A nanobody against an XRE family transcriptional regulator

The chemical problem at this site was how to cover a surface that mixed charged side chains, hydrophobic patches and exposed backbone. Burying a hydrophobic group is usually favorable, but a polar group stripped of its water needs a new partner. The surface belonged to the helices and loops of an XRE family transcriptional regulator, and the binder was a nanobody, numbered here sequentially along its chain. None of these binders was made or assayed, and both the structures and the binding effects were computed.

Target: MLTSIGRFLRKLRIDNGEILKDMAEALGVSSAFLSAVENGKKKMPEGWIEKLKSIYSFTAEQAEELQAAVIDTNDAVELNLQNATPGNRALAISFAREFDSLDDETSKKIFEILKRRKGD

Starting nanobody: QVQLVESGGGLVQAGGSLRLSCAASGFTFPPRSVWWYRQAPGKEREWVAAIYTRSGRTWYADSVKGRFTISRDNAKNTVYLQMNSLKPEDTAVYYCNVYNEDPNGNLKDYWGQGTQVTVSA

Here is the predicted structure of the unmutated complex.
């Protein structure tokens, strides 16, 4: 089954007049490996996003599309804590621990807090 | 033992030329592509050029097009970056990079230690 990453990569190849082998060569892998990533049988390697952006000269919209495709395919998001304040680091760890147990009421409250913050 | 070694950096006046080398050794399979990046102090690492080792196809960042030429010698597992018409803003540490399989078949991102290029006004 073709993943969201796979659909993005195939469209990118079509728009640039390339075949699977061309993109696989750029990414340092076999065509079979690239196909496996596109079909969700292997995880997309770290660092592919930067290489793709470099060669294909992504628009901001394409960069956002790929990021969304990665999230949709992986069913996961990551928070980089390297520059986090001590308070935000503790919050991120607590949130990750409790995420699966949040009820709908609590989730809505958290979402509302985040929306109000952006509105301010 | 997998290794990427950059060489050929140095001090050169603006308008001058340098030729960088990236020698790859110890890989079970030859790299399918070789990438050049550079990083100036206090700045993020920036892509410069890339070459596909099988087809010989090349790509360049807009900032270096027409001045830099990437080439390969597959017999020596070496990639070259010919840098002409150098400008002070080309001053950086230049790194080569490959994405390739380790001996266990896991895909890994390999970087050399870098070579310093300094272009004086």
């Amino acid at each position: 089954m073709l993943t969201s990453i796979g659909r993005f990569l195939r469209k990118l190849r079509i728009d640039n007049g390339e075949i699977l082998k061309d993109m696989a060569e750029a990414l340092g892998v076999s065509s079979a490996f690239l196909s496996a990533v596109e079909n969700g049988k292997k995880k997309m390697p770290e660092g592919w996003i930067e290489k793709l952006k470099s060669i294909y000269s992504f628009t901001a919209e394409q960069a956002e599309e790929l990021q969304a495709a990665v999230i949709d395919t992986n069913d996961a998001v990551e928070l980089n804590l390297q520059n986090a304040t001590p308070g935000n680091r503790a919050l991120a760890i607590s949130f990750a621990r409790e995420f699966d147990s949040l009820d709908d009421e609590t989730s809505k409250k958290i979402f509302e807090i985040l929306k109000r913050r952006k509105g301010d | 033992q997998v290794q990427l070694v950059e060489s050929g950096g140095g001090l050169v006046q603006a308008g001058g030329s340098l030729r960088l080398s990236c020698a790859a050794s110890g890989f079970t399979f030859p790299p399918r592509s070789v990438w050049w990046y550079r990083q100036a102090p206090g700045k993020e690492r920036e892509w410069v050029a890339a070459i596909y080792t099988r087809s010989g196809r090349t790509w360049y960042a807009d900032s270096v097009k027409g001045r830099f030429t990437i080439s390969r010698d597959n017999a020596k597992n070496t990639v070259y970056l010919q840098m002409n018409s150098l400008k002070p803003e080309d001053t950086a540490v230049y790194y080569c990079n490959v994405y390739n399989e380790d001996p266990n078949g896991n895909l890994k991102d390999y970087w050399g230690q870098g070579t310093q290029v300094t272009v004086s006004a």

The first step combined Y52F in CDR2 with Y99I in CDR3, and my read was a large loss in predicted affinity. The binder's Tyr52 had rested against target Glu25, Ala26 and Ile55, while its Tyr99 lay on target Pro45 and Trp48 and hydrogen-bonded to the Glu46 backbone. The variant lacked both hydroxyls and one ring, and could not be placed reliably on the target. This step alone could not apportion the blame.

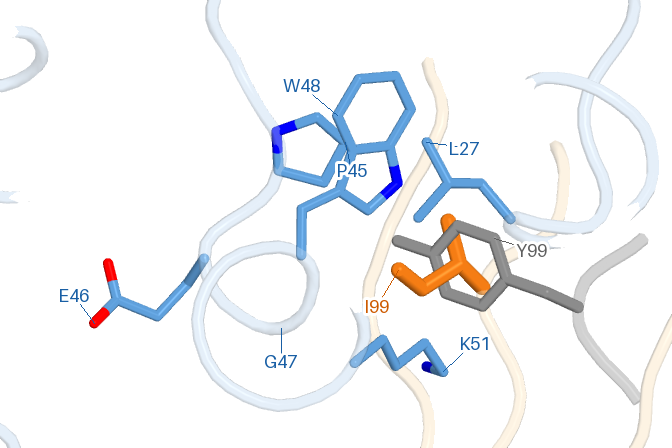
Y99I near target Pro45, Glu46 and Trp48, with the old side chain gray, the new one orange and target residues blue, as in all the close-ups. Here and below, any dashes link polar atoms that lie close in one sampled model; only those that persist from model to model count as bonds in the text.

For R57Q in CDR2, the predicted binding call was much weaker than the starting design. The binder's Arg57 had formed a salt bridge with target Glu18, and without it no convincing complex emerged. Glutamine is shorter and neutral, so this acidic edge of the site probably needed the positive charge.

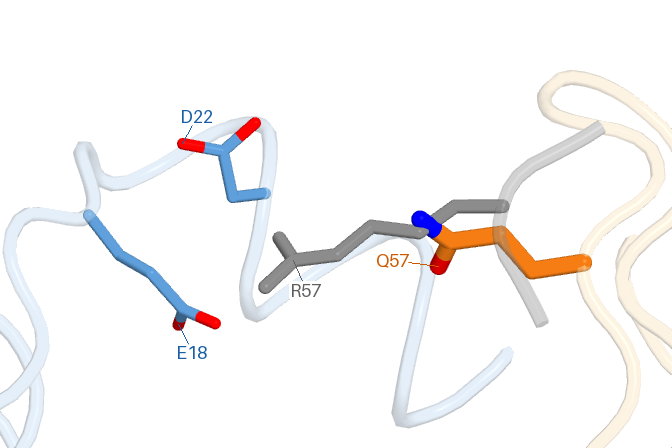
R57Q beside target Glu18 and Asp22.

With N97L in CDR3, predicted binding went down sharply. The binder's Asn97 had hydrogen-bonded to target Lys51, and the leucine variant found no dependable binding mode. Leucine is similar in size but cannot accept a hydrogen bond, which may have left the lysine's charge poorly satisfied.

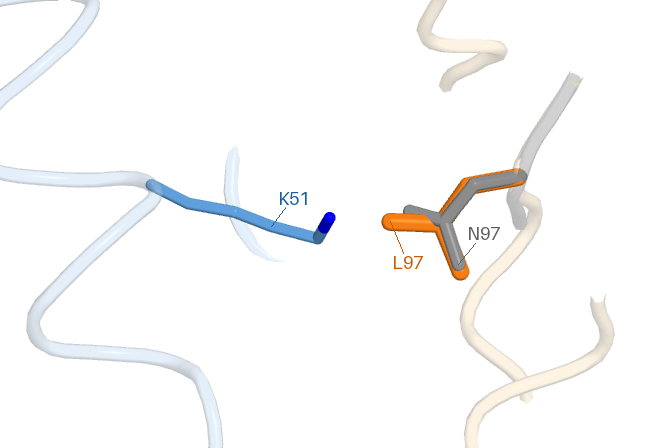
N97L near target Lys51, with the variant laid onto the earlier design's pose.

Next came Y52F alone, and predicted affinity worsened greatly. Again the binder had no trustworthy placement. Its Tyr52 had shown only packing, on target Glu25, Ala26 and Ile55, so the contacts did not explain why a hydroxyl mattered so much. This change was enough to account for the first result, leaving the effect of Y99I unknown.

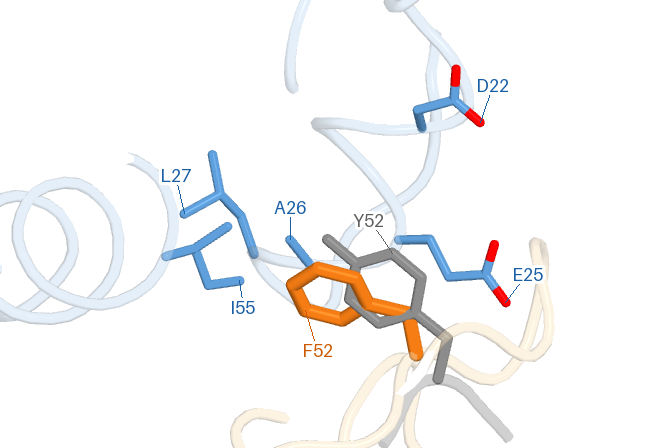
Y52F near target Glu25, Ala26 and Ile55, with the variant laid onto the earlier design's pose.

S33T in CDR1 together with R54L in CDR2 was predicted to make the binder far more potent. The binder's Ser33 had hydrogen-bonded to the backbone of target Glu25 and Ala26, and threonine kept only the Glu25 bond. Its Arg54 had made a backbone hydrogen bond to Glu25, whereas leucine had no lasting contact.

The new contacts appeared elsewhere. The binder's Arg57 added a salt bridge to target Glu25 and a hydrogen bond to the Asp22 backbone, and its Trp47 reached target Ile55, although its Tyr52 left Ala26 and its Tyr99 left Pro45. I suspect the binder settled into a better seat, but neither change could be credited alone. Both were carried forward in what became the current lead.

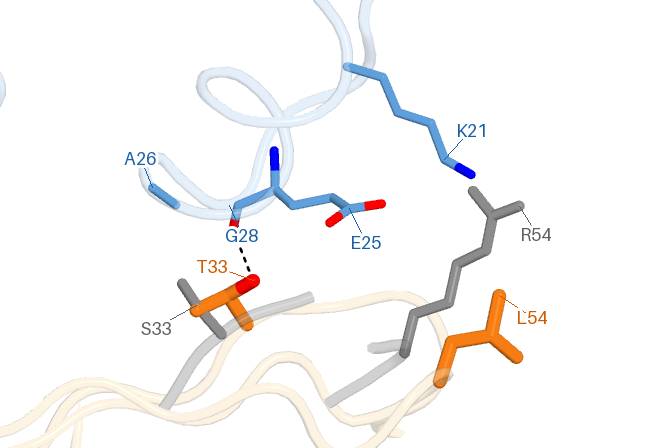
S33T and R54L near target Lys21, Glu25, Ala26 and Gly28.

My read on T33N was a probable loss in affinity against that lead. Asparagine kept threonine's bond to the target Glu25 backbone, added one to Ala26 and touched Gly28, but the binder's Glu101 lost its bond to the target Ser30 backbone. The longer side chain may have bought local contacts at the expense of the fit elsewhere.

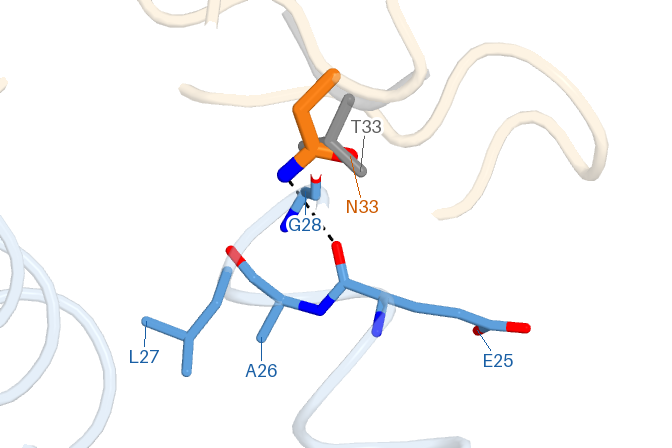
T33N beside target Glu25, Ala26 and Gly28.

The call on N97W was much weaker predicted binding. Tryptophan gave up the hydrogen bond to target Lys51 and only grazed that residue and Leu27. The binder's Tyr99 also came off target Trp48 and Lys51, and its Trp47 off Ile55. Taken with the leucine result, this suggested that the position needed a small polar partner for the lysine.

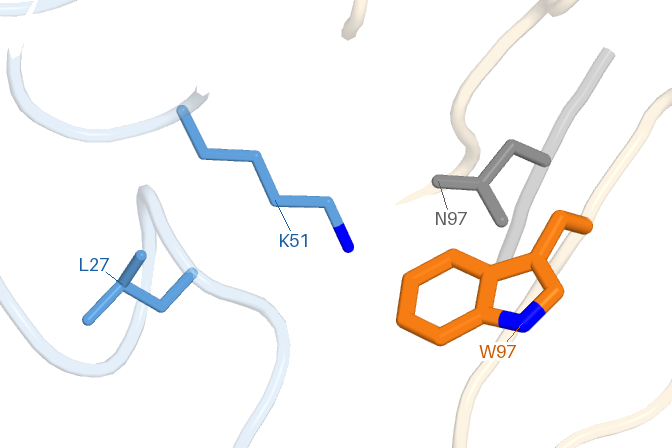
N97W near target Leu27 and Lys51.

With Y99A, predicted binding went down. In the current lead, the binder's Tyr99 lay against target Leu27, Trp48 and Lys51, whereas alanine merely brushed Gly28 and Lys51. The binder's Arg57 also lost its bond to the target Asp22 backbone. A methyl group presumably could not fill the space the ring had occupied.

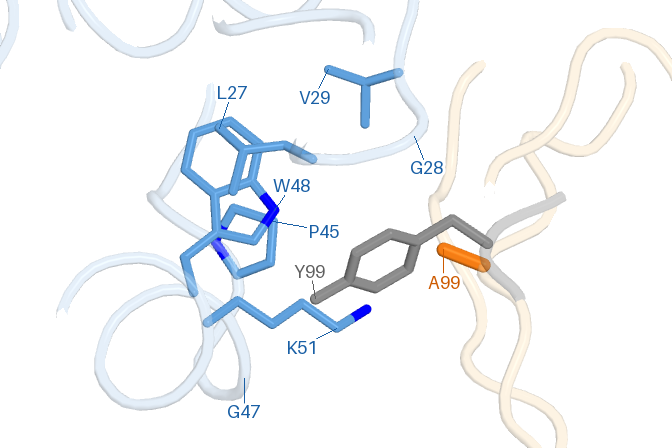
Y99A among target Leu27, Gly28, Trp48 and Lys51.

The next step paired W59D in CDR2 with G105Y in CDR3, and predicted affinity worsened. The binder's Trp59 had covered target Glu25, Ala26 and Ile55, while aspartate scarcely reached Ile55. Its Gly105 had only skimmed target Phe33 and Lys42, while tyrosine packed against Ala32 and Phe33. Nearby packing shifted, and the binder's Arg57 lost its links to target Glu18 and Asp22. Swapping a large ring for a carboxylate beside an acidic patch seemed the likelier culprit, but the two changes were not separated.

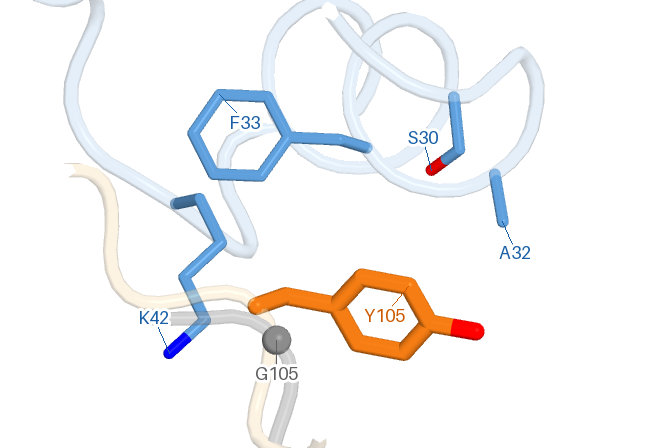
G105Y near target Ala32, Phe33 and Lys42.

L107V in CDR3 was predicted to make the binder more potent. Valine touched the same target residues as leucine, namely Val29, Phe33 and Pro45. Around it, the binder's Tyr99 regained target Pro45 and its Asn106 hydrogen-bonded to target Lys42, though its Glu101 lost contact with Phe33 and the Ser30 backbone. The shorter side chain may have let the loop sit closer to this hydrophobic patch. Valine joined the current lead.

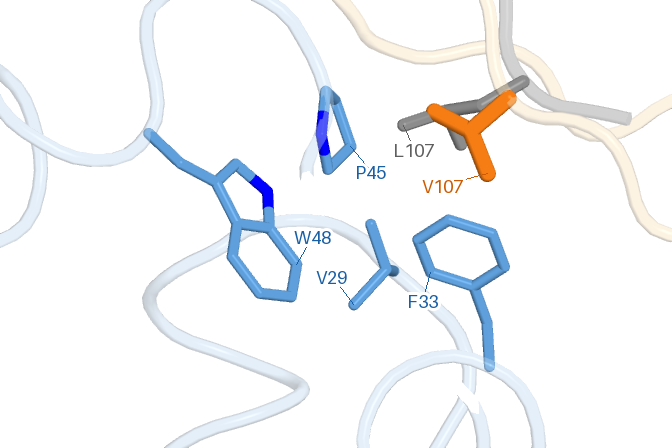
L107V against target Val29, Phe33 and Pro45.

I read E101L, also in CDR3, as a probable loss in affinity. The binder's Glu101 still made a hydrogen bond to target Ser30 in the current lead, and leucine found nothing to hold. The binder's Tyr99 slipped off target Leu27 and Val29, and its Asn104 lost a backbone bond to target Lys42. The glutamate may have helped position the whole loop.

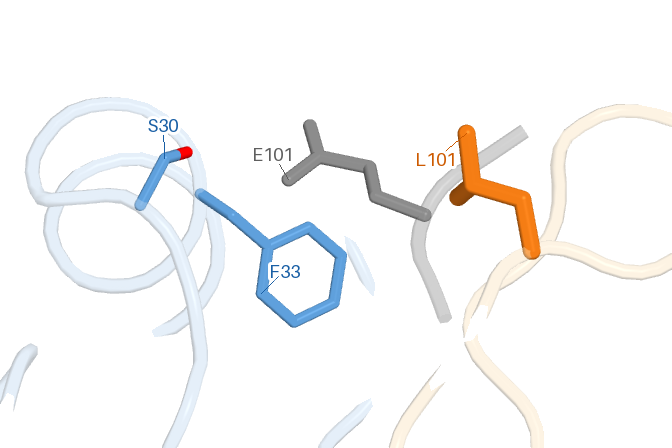
E101L near target Ser30 and Phe33.

For W35Y in CDR1, the predicted binding call was an improvement. The binder's Trp35 had packed on target Lys51 and Ile55. Tyrosine stayed against Lys51, added Gly28 and hydrogen-bonded to the backbone of Ala26, Leu27 and Gly28. The binder's Tyr37 also gained a bond to target Glu50 and its Trp59 gained packing on Glu25, while its Tyr99 left Val29. The hydroxyl seemed well placed to satisfy backbone groups where the target's helix turned into a loop, and the change was kept.

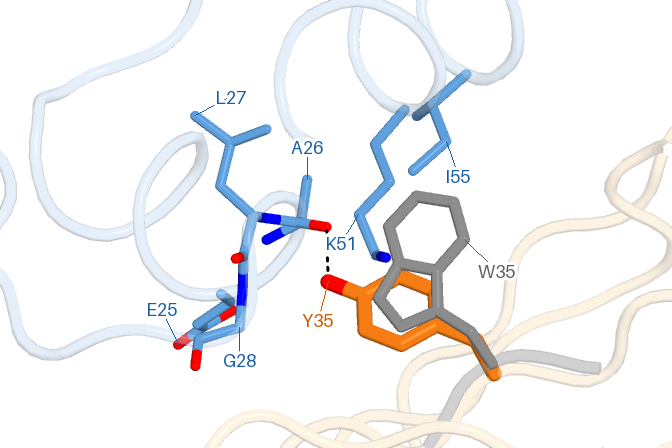
W35Y among target Ala26, Leu27, Gly28, Lys51 and Ile55.

With Y35F, predicted binding went down from that new lead. Phenylalanine still packed against target Leu27, Gly28 and Lys51, but the backbone hydrogen bonds were gone. New contacts from the binder's Trp47 to target Glu50 and its Tyr99 to Val29 did not make up the difference. Since only the hydroxyl had been removed, this supported its role.

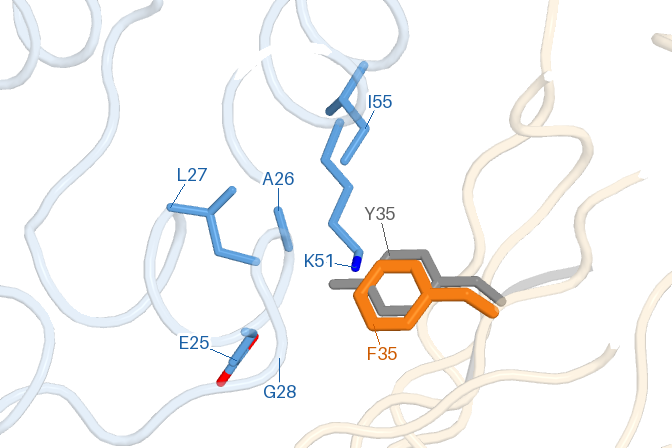
Y35F near target Ala26, Leu27, Gly28 and Lys51.

Then came V107M, and predicted affinity worsened greatly. Methionine kept target Val29 and Phe33 but lost Pro45. The binder's Tyr35 came off target Gly28 and its Asn106 released Lys42, although its Tyr99 gained a bond to the Trp48 backbone. With valine ahead of leucine and methionine far behind, the patch appeared to prefer a short, branched side chain.

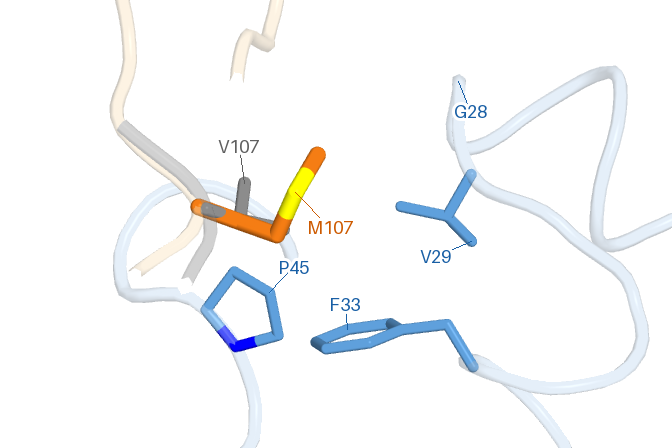
V107M near target Val29, Phe33 and Pro45, with the old binder laid onto the new pose.

Y35N was predicted to leave the binder far less potent. Asparagine hydrogen-bonded to target Lys51 but lost tyrosine's packing and its bonds to the Ala26 to Gly28 backbone. The binder's Tyr37 also lost its bonds to target Glu50 and Lys51, and gains from its Arg57 to Asp22 and its Tyr99 to Val29 did not compensate. Polarity alone was apparently insufficient, and the position seemed best served by a ring carrying a hydroxyl out to the backbone.

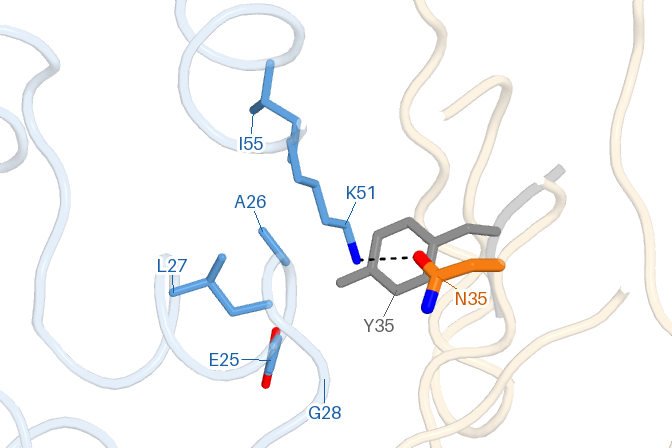
Y35N near target Ala26, Leu27, Gly28 and Lys51.

The best design overall carried S33T, W35Y, R54L and L107V. It was predicted to bind far better than the start, with a confidently modelled interface.

Final nanobody: QVQLVESGGGLVQAGGSLRLSCAASGFTFPPRTVYWYRQAPGKEREWVAAIYTLSGRTWYADSVKGRFTISRDNAKNTVYLQMNSLKPEDTAVYYCNVYNEDPNGNVKDYWGQGTQVTVSA

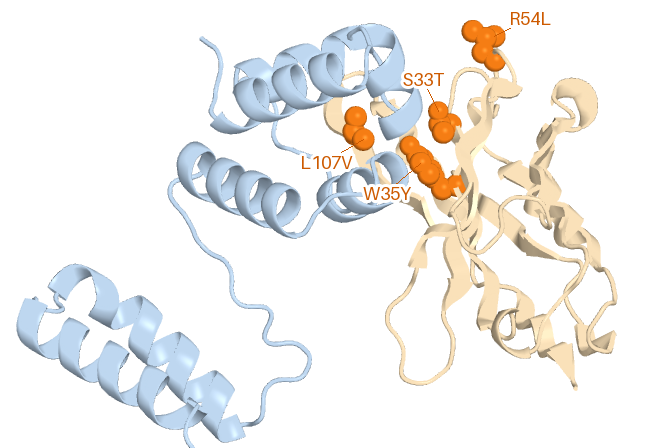
The final complex, with the target pale blue, the binder pale orange and the side chains that differ from the start as orange spheres.

For this target, the predictions favored polar partners in precise places. These were tyrosine at binder position 35 for the target's Ala26 to Gly28 backbone, asparagine at 97 with Tyr37 for target Lys51, and arginine at 57 for target Glu18, Asp22 and Glu25. The binder's Thr33 met the target Glu25 backbone, a choice supported only in combination with Leu54, and its Glu101 and Tyr52 were worth keeping.

For packing, the predictions favored a large ring at binder position 99 against target Leu27, Pro45 and Trp48, and a compact valine at 107 against Val29, Phe33 and Pro45, with the binder's Trp47 and Trp59 covering target Ile55. They argued against removing the hydroxyl at binder positions 35 or 52, neutralizing 57, putting hydrophobic side chains at 97 or 101, shrinking 99 to alanine, or lengthening 33 or 107.